The target is molybdopterin-guanine dinucleotide biosynthesis protein B from Paenibacillus: MKDTPMPSTIDRQHTPVVIQIVGYKNSGKTTLIGALLQHWSTQGKKVAVIKHDAHEFQMDHAGTDTYAHTQAGAAAIAISSATRTAIIEQHSSTLEELISRFEVGYDLILVEGFKQAHYPKIVIVADEQGISLVHELVQVKWVYNRYSSSISSNLKEITFIDAEKDGIITIIHELENYIEAQGEH

The starting binder is this miniprotein: MTLKEVIEFLLEKYGDELSEEMVEKAEEIAEKEVSEKLEKLIEKLYKKFANDDNAVFLLQILFVLVDALKNGVDDITIFVEDENGVEVFTN

The predicted pose of the binder on its target:
Amino acid sequence: MKDTPMPSTIDRQHTPVVIQIVGYKNSGKTTLIGALLQHWSTQGKKVAVIKHDAHEFQMDHAGTDTYAHTQAGAAAIAISSATRTAIIEQHSSTLEELISRFEVGYDLILVEGFKQAHYPKIVIVADEQGISLVHELVQVKWVYNRYSSSISSNLKEITFIDAEKDGIITIIHELENYIEAQGEH
Amino acid sequence: MTLKEVIEFLLEKYGDELSEEMVEKAEEIAEKEVSEKLEKLIEKLYKKFANDDNAVFLLQILFVLVDALKNGVDDITIFVEDENGVEVFTN
Repeated sequence: MKDTPMPSTIDRQHTPVVIQIVGYKNSGKTTLIGALLQHWSTQGKKVAVIKHDAHEFQMDHAGTDTYAHTQAGAAAIAISSATRTAIIEQHSSTLEELISRFEVGYDLILVEGFKQAHYPKIVIVADEQGISLVHELVQVKWVYNRYSSSISSNLKEITFIDAEKDGIITIIHELENYIEAQGEH
Repeated sequence: MTLKEVIEFLLEKYGDELSEEMVEKAEEIAEKEVSEKLEKLIEKLYKKFANDDNAVFLLQILFVLVDALKNGVDDITIFVEDENGVEVFTN
């Protein structure tokens, strides 16, 4: 008899959990990402952080495959220090290419920005303008509220977090629960 | 910040710790014009690395970027790994 597949440490789920952190500039994205990265690294999780500052409007439309051509120009160049290694490749990369790159061996991918992408999102609200993102974007799961006003909504699937009341601890617990629910560990 | 501004900061703050060869190369590339895409990438790298003990690390990355531009390439992806994980910078 064959054993029933177990969800424990078996590689049944090949894609890491992807979470976007979205907000207008100076909303606190970098600070939040830093805290999240530090937390999960102390838990022994492998985390990738993706930052992209160009080409949001260059998404391939209509579902047609993109010519995402990995060109083998020069070989990758490595630079090492005592604490860091950089690998430099002479091509740009799309969000989907980078997510695919971390598909094996990573537990979590944090994405700064990419408002139009369709991954689960933390929206940081630091002013009135940020409130509109909560309503405009898809897959908003958490609102990290740094604005002084209460945000109330009839959107029952969104968790609202007050950044001033242990917000970092709260969002970490929310993400831990979310990640656990997505994984079979 | 421009490439020149980043290099001038690094030389002012860390120049006494650099080899003569690195100082000369840094001064040479400081005068290079770089694309807007590379300047935005350089600014992100600066904000991440300029104030820690690895300023030589940042300079070495800048040397590679300028060399790539001399060969007509300014589309770059950089994977930086440390004890906390990997951070990717791309343009």

The site centers on two exposed strand edges of the target. The binder's first strand pairs with target T85 to H91, and its second with target V47 to K51. Their side chains meet a nonpolar patch that includes target L98 and F102, while the binder's fourth helix lies over target I77, I79, A86 and I88.

All structures and binding changes here come from computer prediction, with nothing measured in a lab. Edited residues belong to the binder, and the residues they contact belong to the target. Each round is compared with the running best, initially the starting design.

## Round 1

Binder V86 pairs with the backbone of target V47 and V49 and rests against A48, F102 and Y106. E87 touches V49 and forms a salt bridge with K51, while N91 grazes H52 and D53. What follows from V86→E, E87→Y and N91→Q?

Prediction: The variant ranks far worse, with no reliable placement on the target. Putting a charge among nonpolar groups and removing a salt bridge may both contribute.

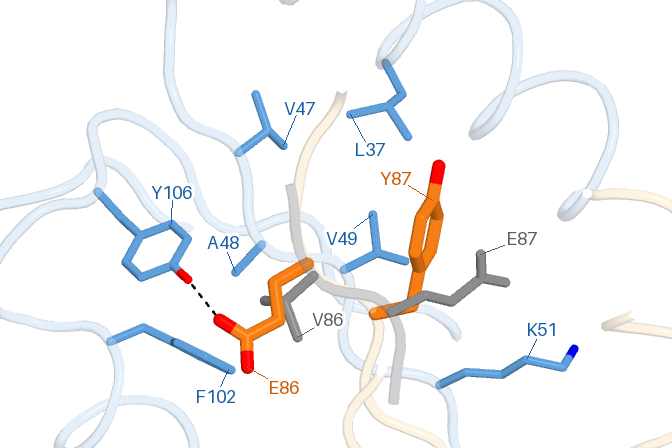
V86→E and E87→Y near target V49, K51 and F102, with old side chains gray, new ones orange and target residues blue. Each close-up shows one of several predicted models, with close polar atoms joined by dashes; a bond that most other predictions lack is treated as absent in the text.

## Round 2

Binder V73 touches target Q90. F79 pairs with I87 and nestles against L98, R101 and F102, while T90 touches H52 and hydrogen-bonds to the S93 backbone. How do V73→L, F79→W and T90→N fare?

Prediction: Binding is predicted to be much worse, and the complex is uncertain. Tryptophan may be too bulky here, though the other edits could be responsible.

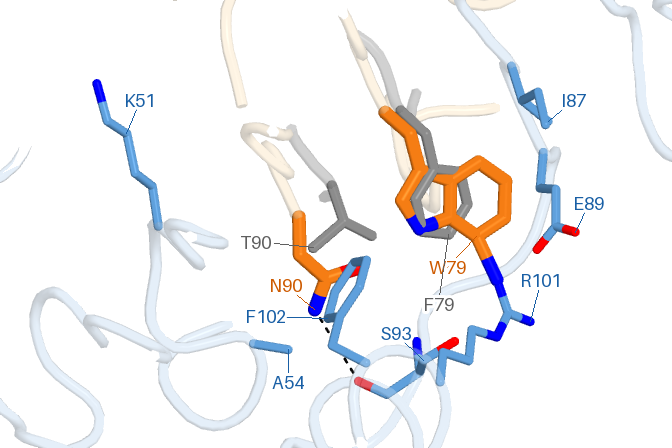
F79→W and T90→N with target I87, S93, R101 and F102.

## Round 3

Suppose V73→D, E87→D and T90→E place acids against target Q90, K51 and H52, respectively. What happens?

Prediction: The design ranks far worse and finds no convincing fit. The shorter aspartate may not reach K51, and the added charges may be costly to shield from water.

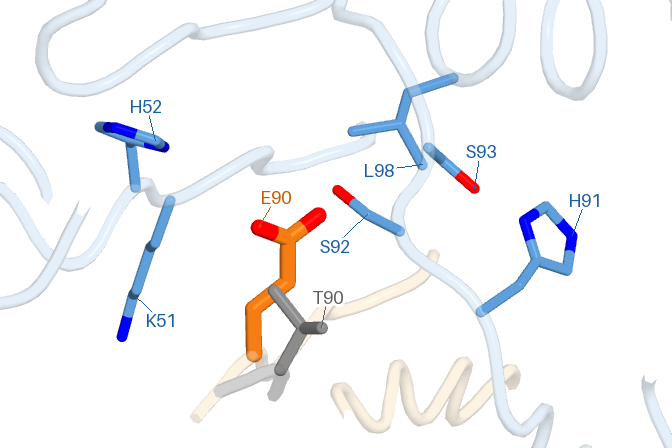
T90→E beside target H52, S93 and L98.

## Round 4

Binder K40 skims target D53, Q60 lies against I79, and V73 meets Q90. What comes of K40→Y, Q60→Y and V73→S?

Prediction: Much worse binding is expected, with no dependable structure. Tyrosine could crowd I79, and serine offers Q90 less surface.

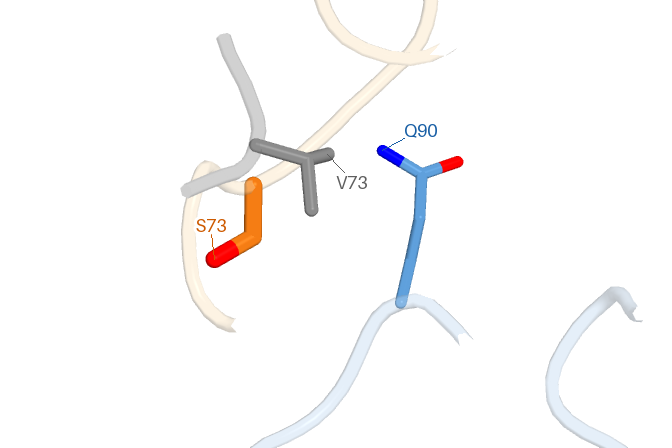
V73→S next to target Q90.

## Round 5

Binder I76 rests on target Q90, and V86 sits by A48, F102 and Y106. How does the interface respond to I76→F and V86→F?

Prediction: It ranks worse. F76 keeps Q90, and F86 still touches F102 and Y106, but its A48 contact and backbone bond to V47 disappear. Binder N84 also lets go of target S41. The larger ring at 86 may pry this end of the strand away.

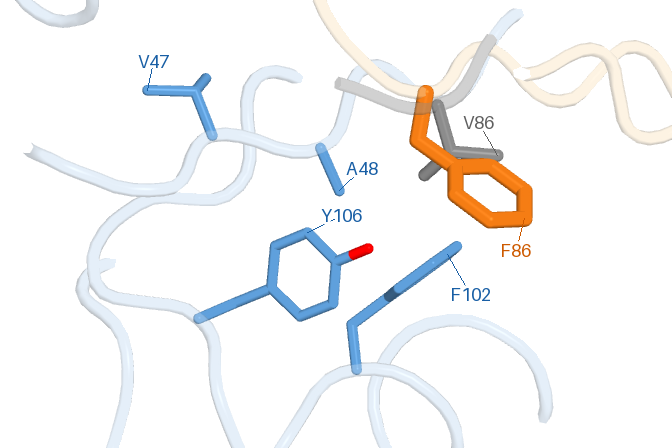
V86→F among target V47, A48, F102 and Y106.

## Round 6

Binder F57 spreads across target I79, S80, S81 and R84 through A86. What if F57→D accompanies V86→Y, beside target F102 and Y106?

Prediction: This pair ranks far worse, leaving the binder's position unresolved. Aspartate probably cannot replace the ring's broad coverage, and tyrosine may crowd the strand pairing.

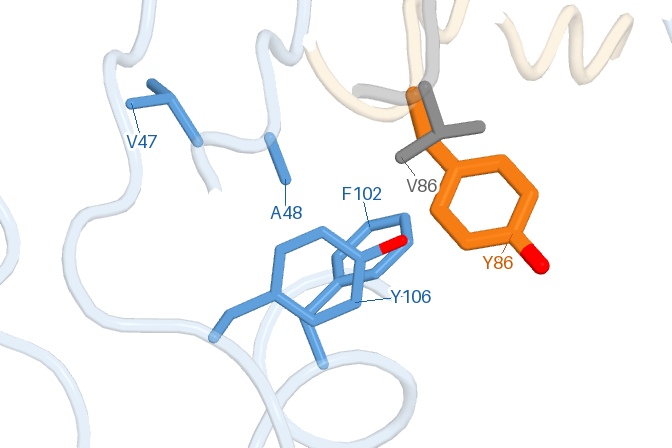
V86→Y with target V47, A48, F102 and Y106.

## Round 7

Binder Q60 contacts target I79, and I78 contacts target I88. What is the effect of Q60→L with I78→Y?

Prediction: The variant is predicted to bind much worse, and no trustworthy complex emerges. Leucine seems compatible with a nonpolar neighbor, so tyrosine's bulk is a suspect, but neither edit is tested alone.

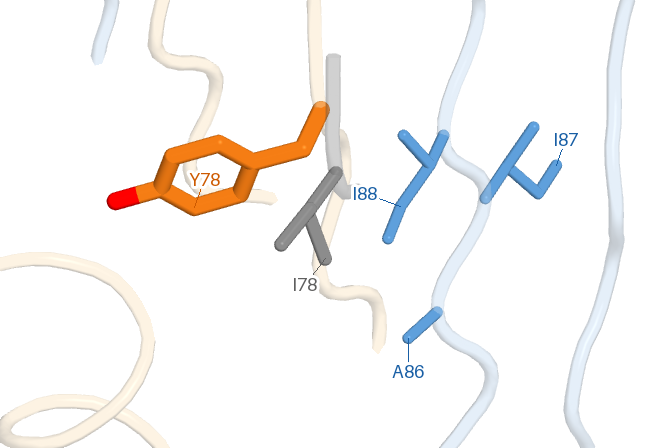
I78→Y beside target A86, I87 and I88.

## Round 8

Binder F57 covers the target around I79 and A86, I76 touches Q90, and N91 brushes D53. Where do F57→A, I76→P and N91→Q lead?

Prediction: They rank far worse, without a credible docked structure. Alanine gives up the ring's surface, and proline, lacking a backbone NH, tends to disrupt strands.

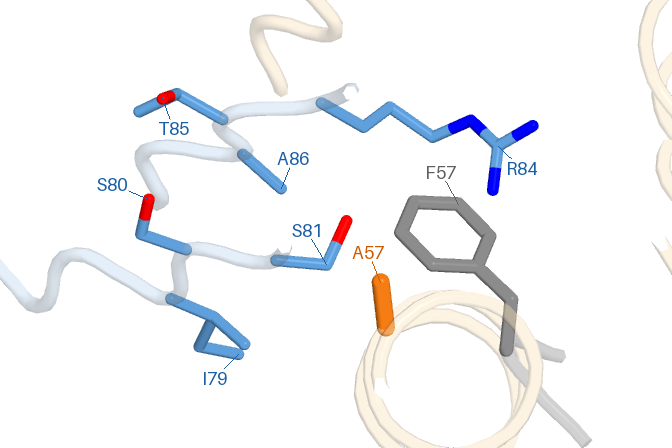
F57→A facing target I79, S81, R84 and A86.

## Round 9

Binder N54 lies lightly against target S81, T83 and R84. How does N54→D do alongside I76→P, by target Q90, and V86→F, by target F102?

Prediction: Binding is expected to be far worse, and the placement is unreliable. Any attraction between aspartate and R84 may be outweighed by disturbing both binder strands.

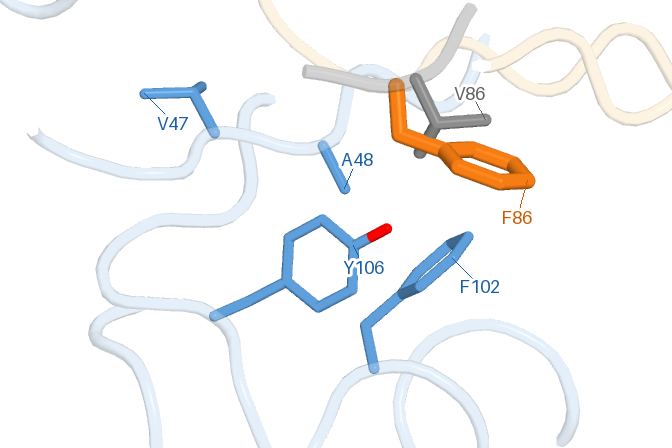
V86→F near target V47, A48, F102 and Y106.

## Round 10

Binder E81 makes a backbone bond with target T85, F57 lies over A86 and its neighbors, and V86 meets F102. What do F57→Y, E81→L and V86→N bring?

Prediction: The design ranks far worse, with no clear binding arrangement. Both the tyrosine hydroxyl and the asparagine may put polar groups where nonpolar ones fit better.

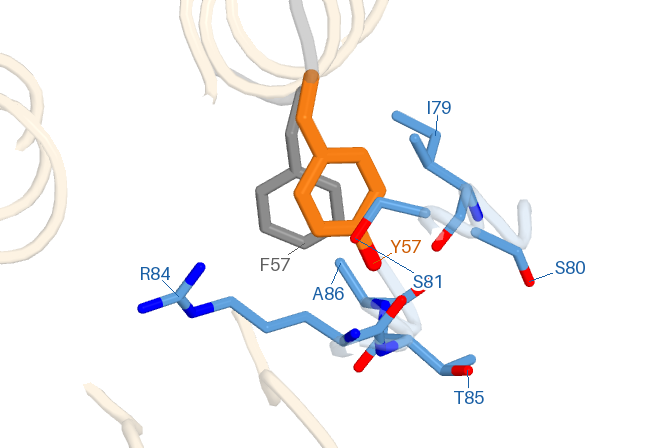
F57→Y, overlaid on the earlier design's pose, with target I79, S81, R84 and A86.

## Round 11

Binder K44 touches target D53. D75 pairs with the H91 backbone and touches S92, and I76 meets Q90. What changes with K44→R, D75→N and I76→V?

Prediction: The ranking is about level, so the running best stays. N75 preserves the old contacts, plausibly because backbone pairing needs no charge. V76 only grazes Q90. R44 gains a bond to the H52 backbone but approaches the positive K51, so gains and losses may cancel.

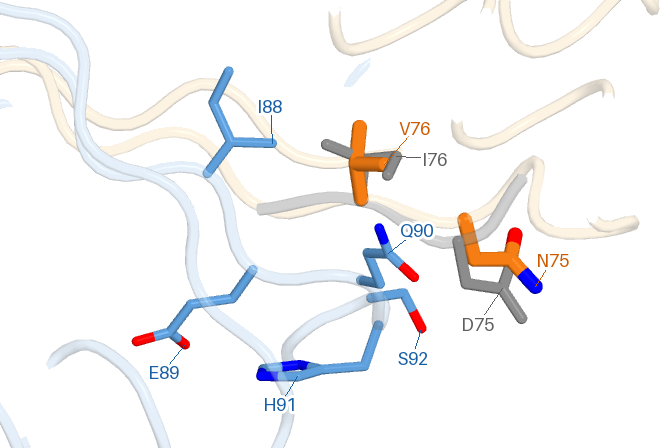
D75→N and I76→V along target Q90, H91 and S92.

## Round 12

Binder I76 leans on target Q90, while F89 makes only slight contact with target K51. What results from leucine at both, I76→L and F89→L?

Prediction: The variant is predicted to bind far better and becomes the running best, carrying both edits forward. L76 retains Q90, and L89 settles against K51. Binder T90 gains contact with target L98, though binder I61 loses target I88. The leucines may let the strands seat more snugly, but these modest contact changes do not fully explain so large a gain.

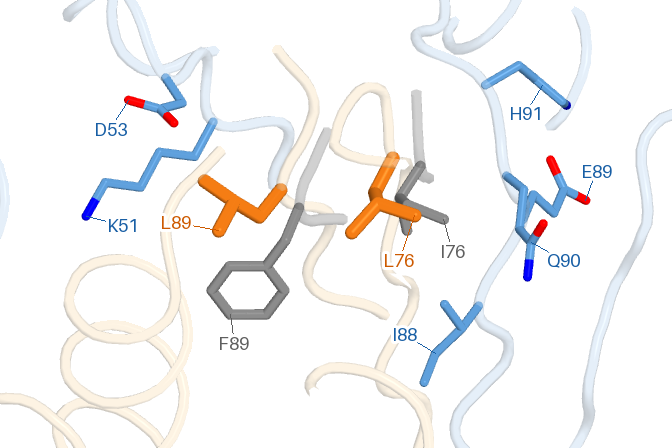
I76→L and F89→L with target K51, D53 and Q90.

## Round 13

On the fourth helix, binder Q60 touches target I79 and A68 just reaches target Q90. How do Q60→A and A68→L compare?

Prediction: They rank far worse, and the complex can no longer be modelled with confidence. Alanine may leave a gap over I79, while leucine may lack room near Q90.

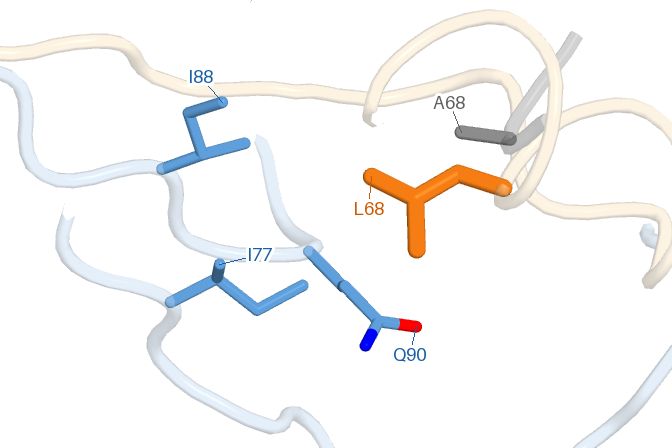
A68→L near target I77, I88 and Q90.

## Round 14

In the running best, three binder residues approach target R84: Y14 rests against it, N54 hydrogen-bonds to it, and D82 brushes it. What about Y14→K, N54→V and D82→R?

Prediction: Far worse binding is predicted, with the binder's location in doubt. Valine cannot make the side-chain hydrogen bond, and the new positive charges probably repel the arginine.

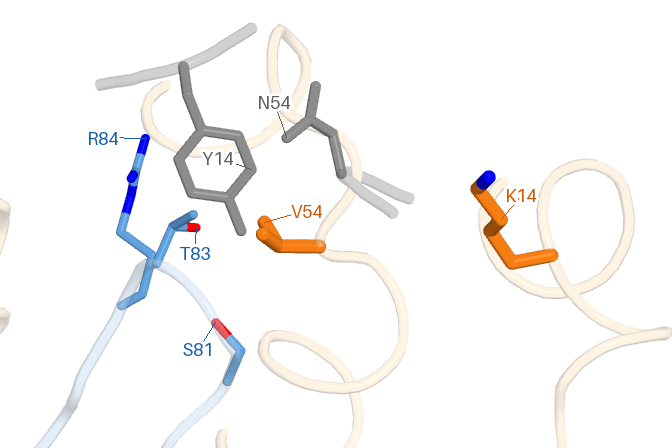
N54→V and Y14→K around target S81, T83 and R84.

## Round 15

Binder E5 hydrogen-bonds to target H55 but sits near the like-charged D53. E12 forms a salt bridge with K51, and F79 occupies the patch by L98 and F102. What do E5→W, E12→K and F79→W do?

Prediction: This variant ranks far worse. W5 touches D53, but K12 has no lasting partner. W79 keeps I87, R101 and F102 while losing E89 and L98. The lost salt bridge and a poorly fitting ring are both plausible causes.

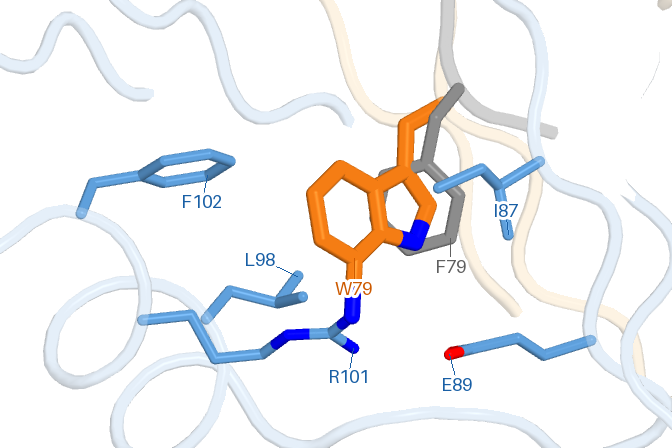
F79→W among target I87, E89, L98, R101 and F102.

## Round 16

Binder E5 lies by target D53 and H55, while E12 and L89 both contact target K51. What is the net effect of E5→R, E12→D and L89→F?

Prediction: The ranking hardly moves, and the edits are not kept. R5 forms a salt bridge with D53, D12 loses K51 and only skims T30, and F89 touches K51 and D53. One salt bridge may compensate for the other. Phenylalanine is tolerated at 89 here, which cautions against crediting L89 alone for the earlier gain.

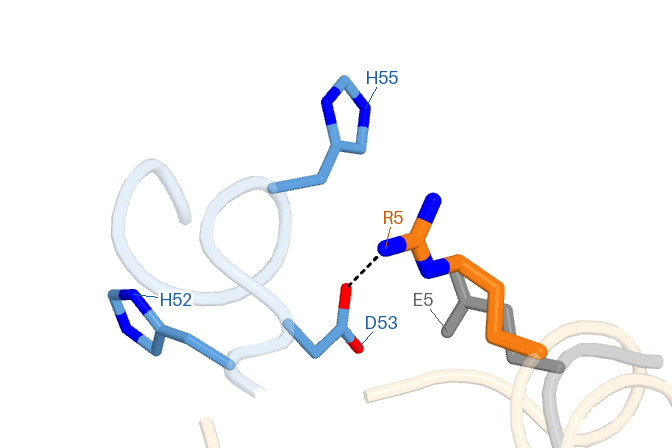
E5→R beside target H52, D53 and H55.

## Round 17

Binder E5 still sits near the negative target D53. D74 has no consistent partner, and V80 grazes T85 and A86. How do E5→S, D74→Y and V80→L turn out?

Prediction: The design ranks better, and all three edits enter the running best. S5 hydrogen-bonds to target D53, which binder M1 now touches too. Y74 lies against target Q58 and H61, hydrogen-bonding to the latter, and L80 meets A86 more fully. Relieved repulsion and added contact may each help.

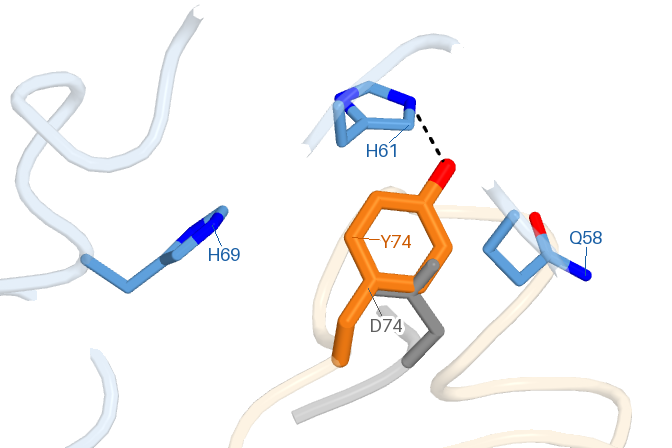
D74→Y with target Q58, H61 and H69.

## Round 18

Binder L76 rests against target Q90, and L89 against K51 and D53. What happens with L76→E and L89→Y?

Prediction: The variant is predicted to bind far worse, and the binder shifts position. E76 loses Q90. Y89 hydrogen-bonds to K51 but loses D53, and binder M1, S5 and F9 lose their contacts with those two target residues. The new bond apparently cannot offset the lost packing.

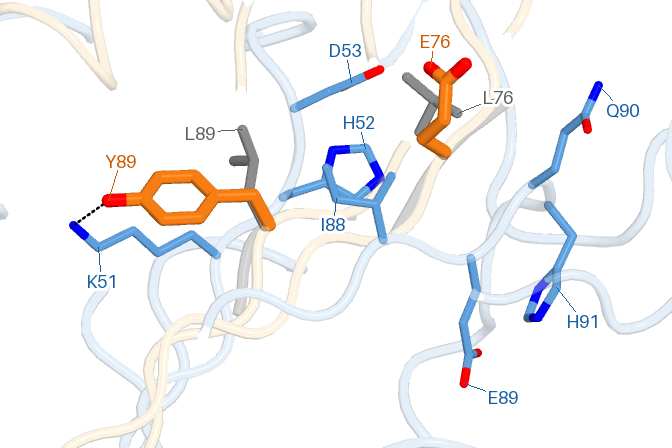
L76→E and L89→Y near target K51, D53 and Q90.

## What the predictions favor

The best design overall comes from round 17. It carries E5→S, D74→Y, I76→L, V80→L and F89→L, and ranks far better than the start, with a confidently modelled interface.

Its sequence is: MTLKSVIEFLLEKYGDELSEEMVEKAEEIAEKEVSEKLEKLIEKLYKKFANDDNAVFLLQILFVLVDALKNGVYDLTIFLEDENGVEVLTN

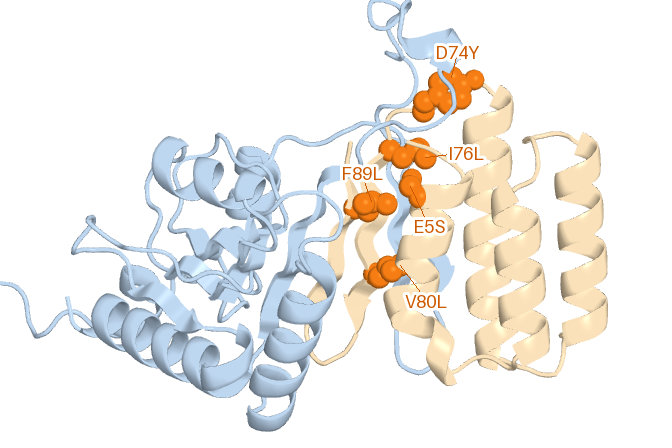
The final complex, with the target pale blue, the binder pale orange and side chains changed from the start as orange spheres.

Because edits always come in groups, preferences at single positions are inferences. The predictions favor a binder that pairs with both target strand edges, through binder positions 75, 77, 79 and 81 on one strand and 86, 88 and 90 on the other. Closely fitted nonpolar side chains support that pairing: F79 and V88 against target L98 and F102, a compact V86 by target A48, and I78 against target I88. On the helix, binder F57 supplies broad aromatic coverage, with Q60 beside target I79.

Around this core, the favored binder has leucines at 76, 80 and 89, and a tyrosine at 74 reaching target H61. Its polar groups complement the target: E12 for K51, Y14, E17 and N54 for R84, and a neutral hydrogen-bond donor at 5 for D53.

The predictions argue against bulky or polar replacements at binder 86, tryptophan at 79, loss of the ring at 57, proline or glutamate at 76, and positive charges crowding target R84.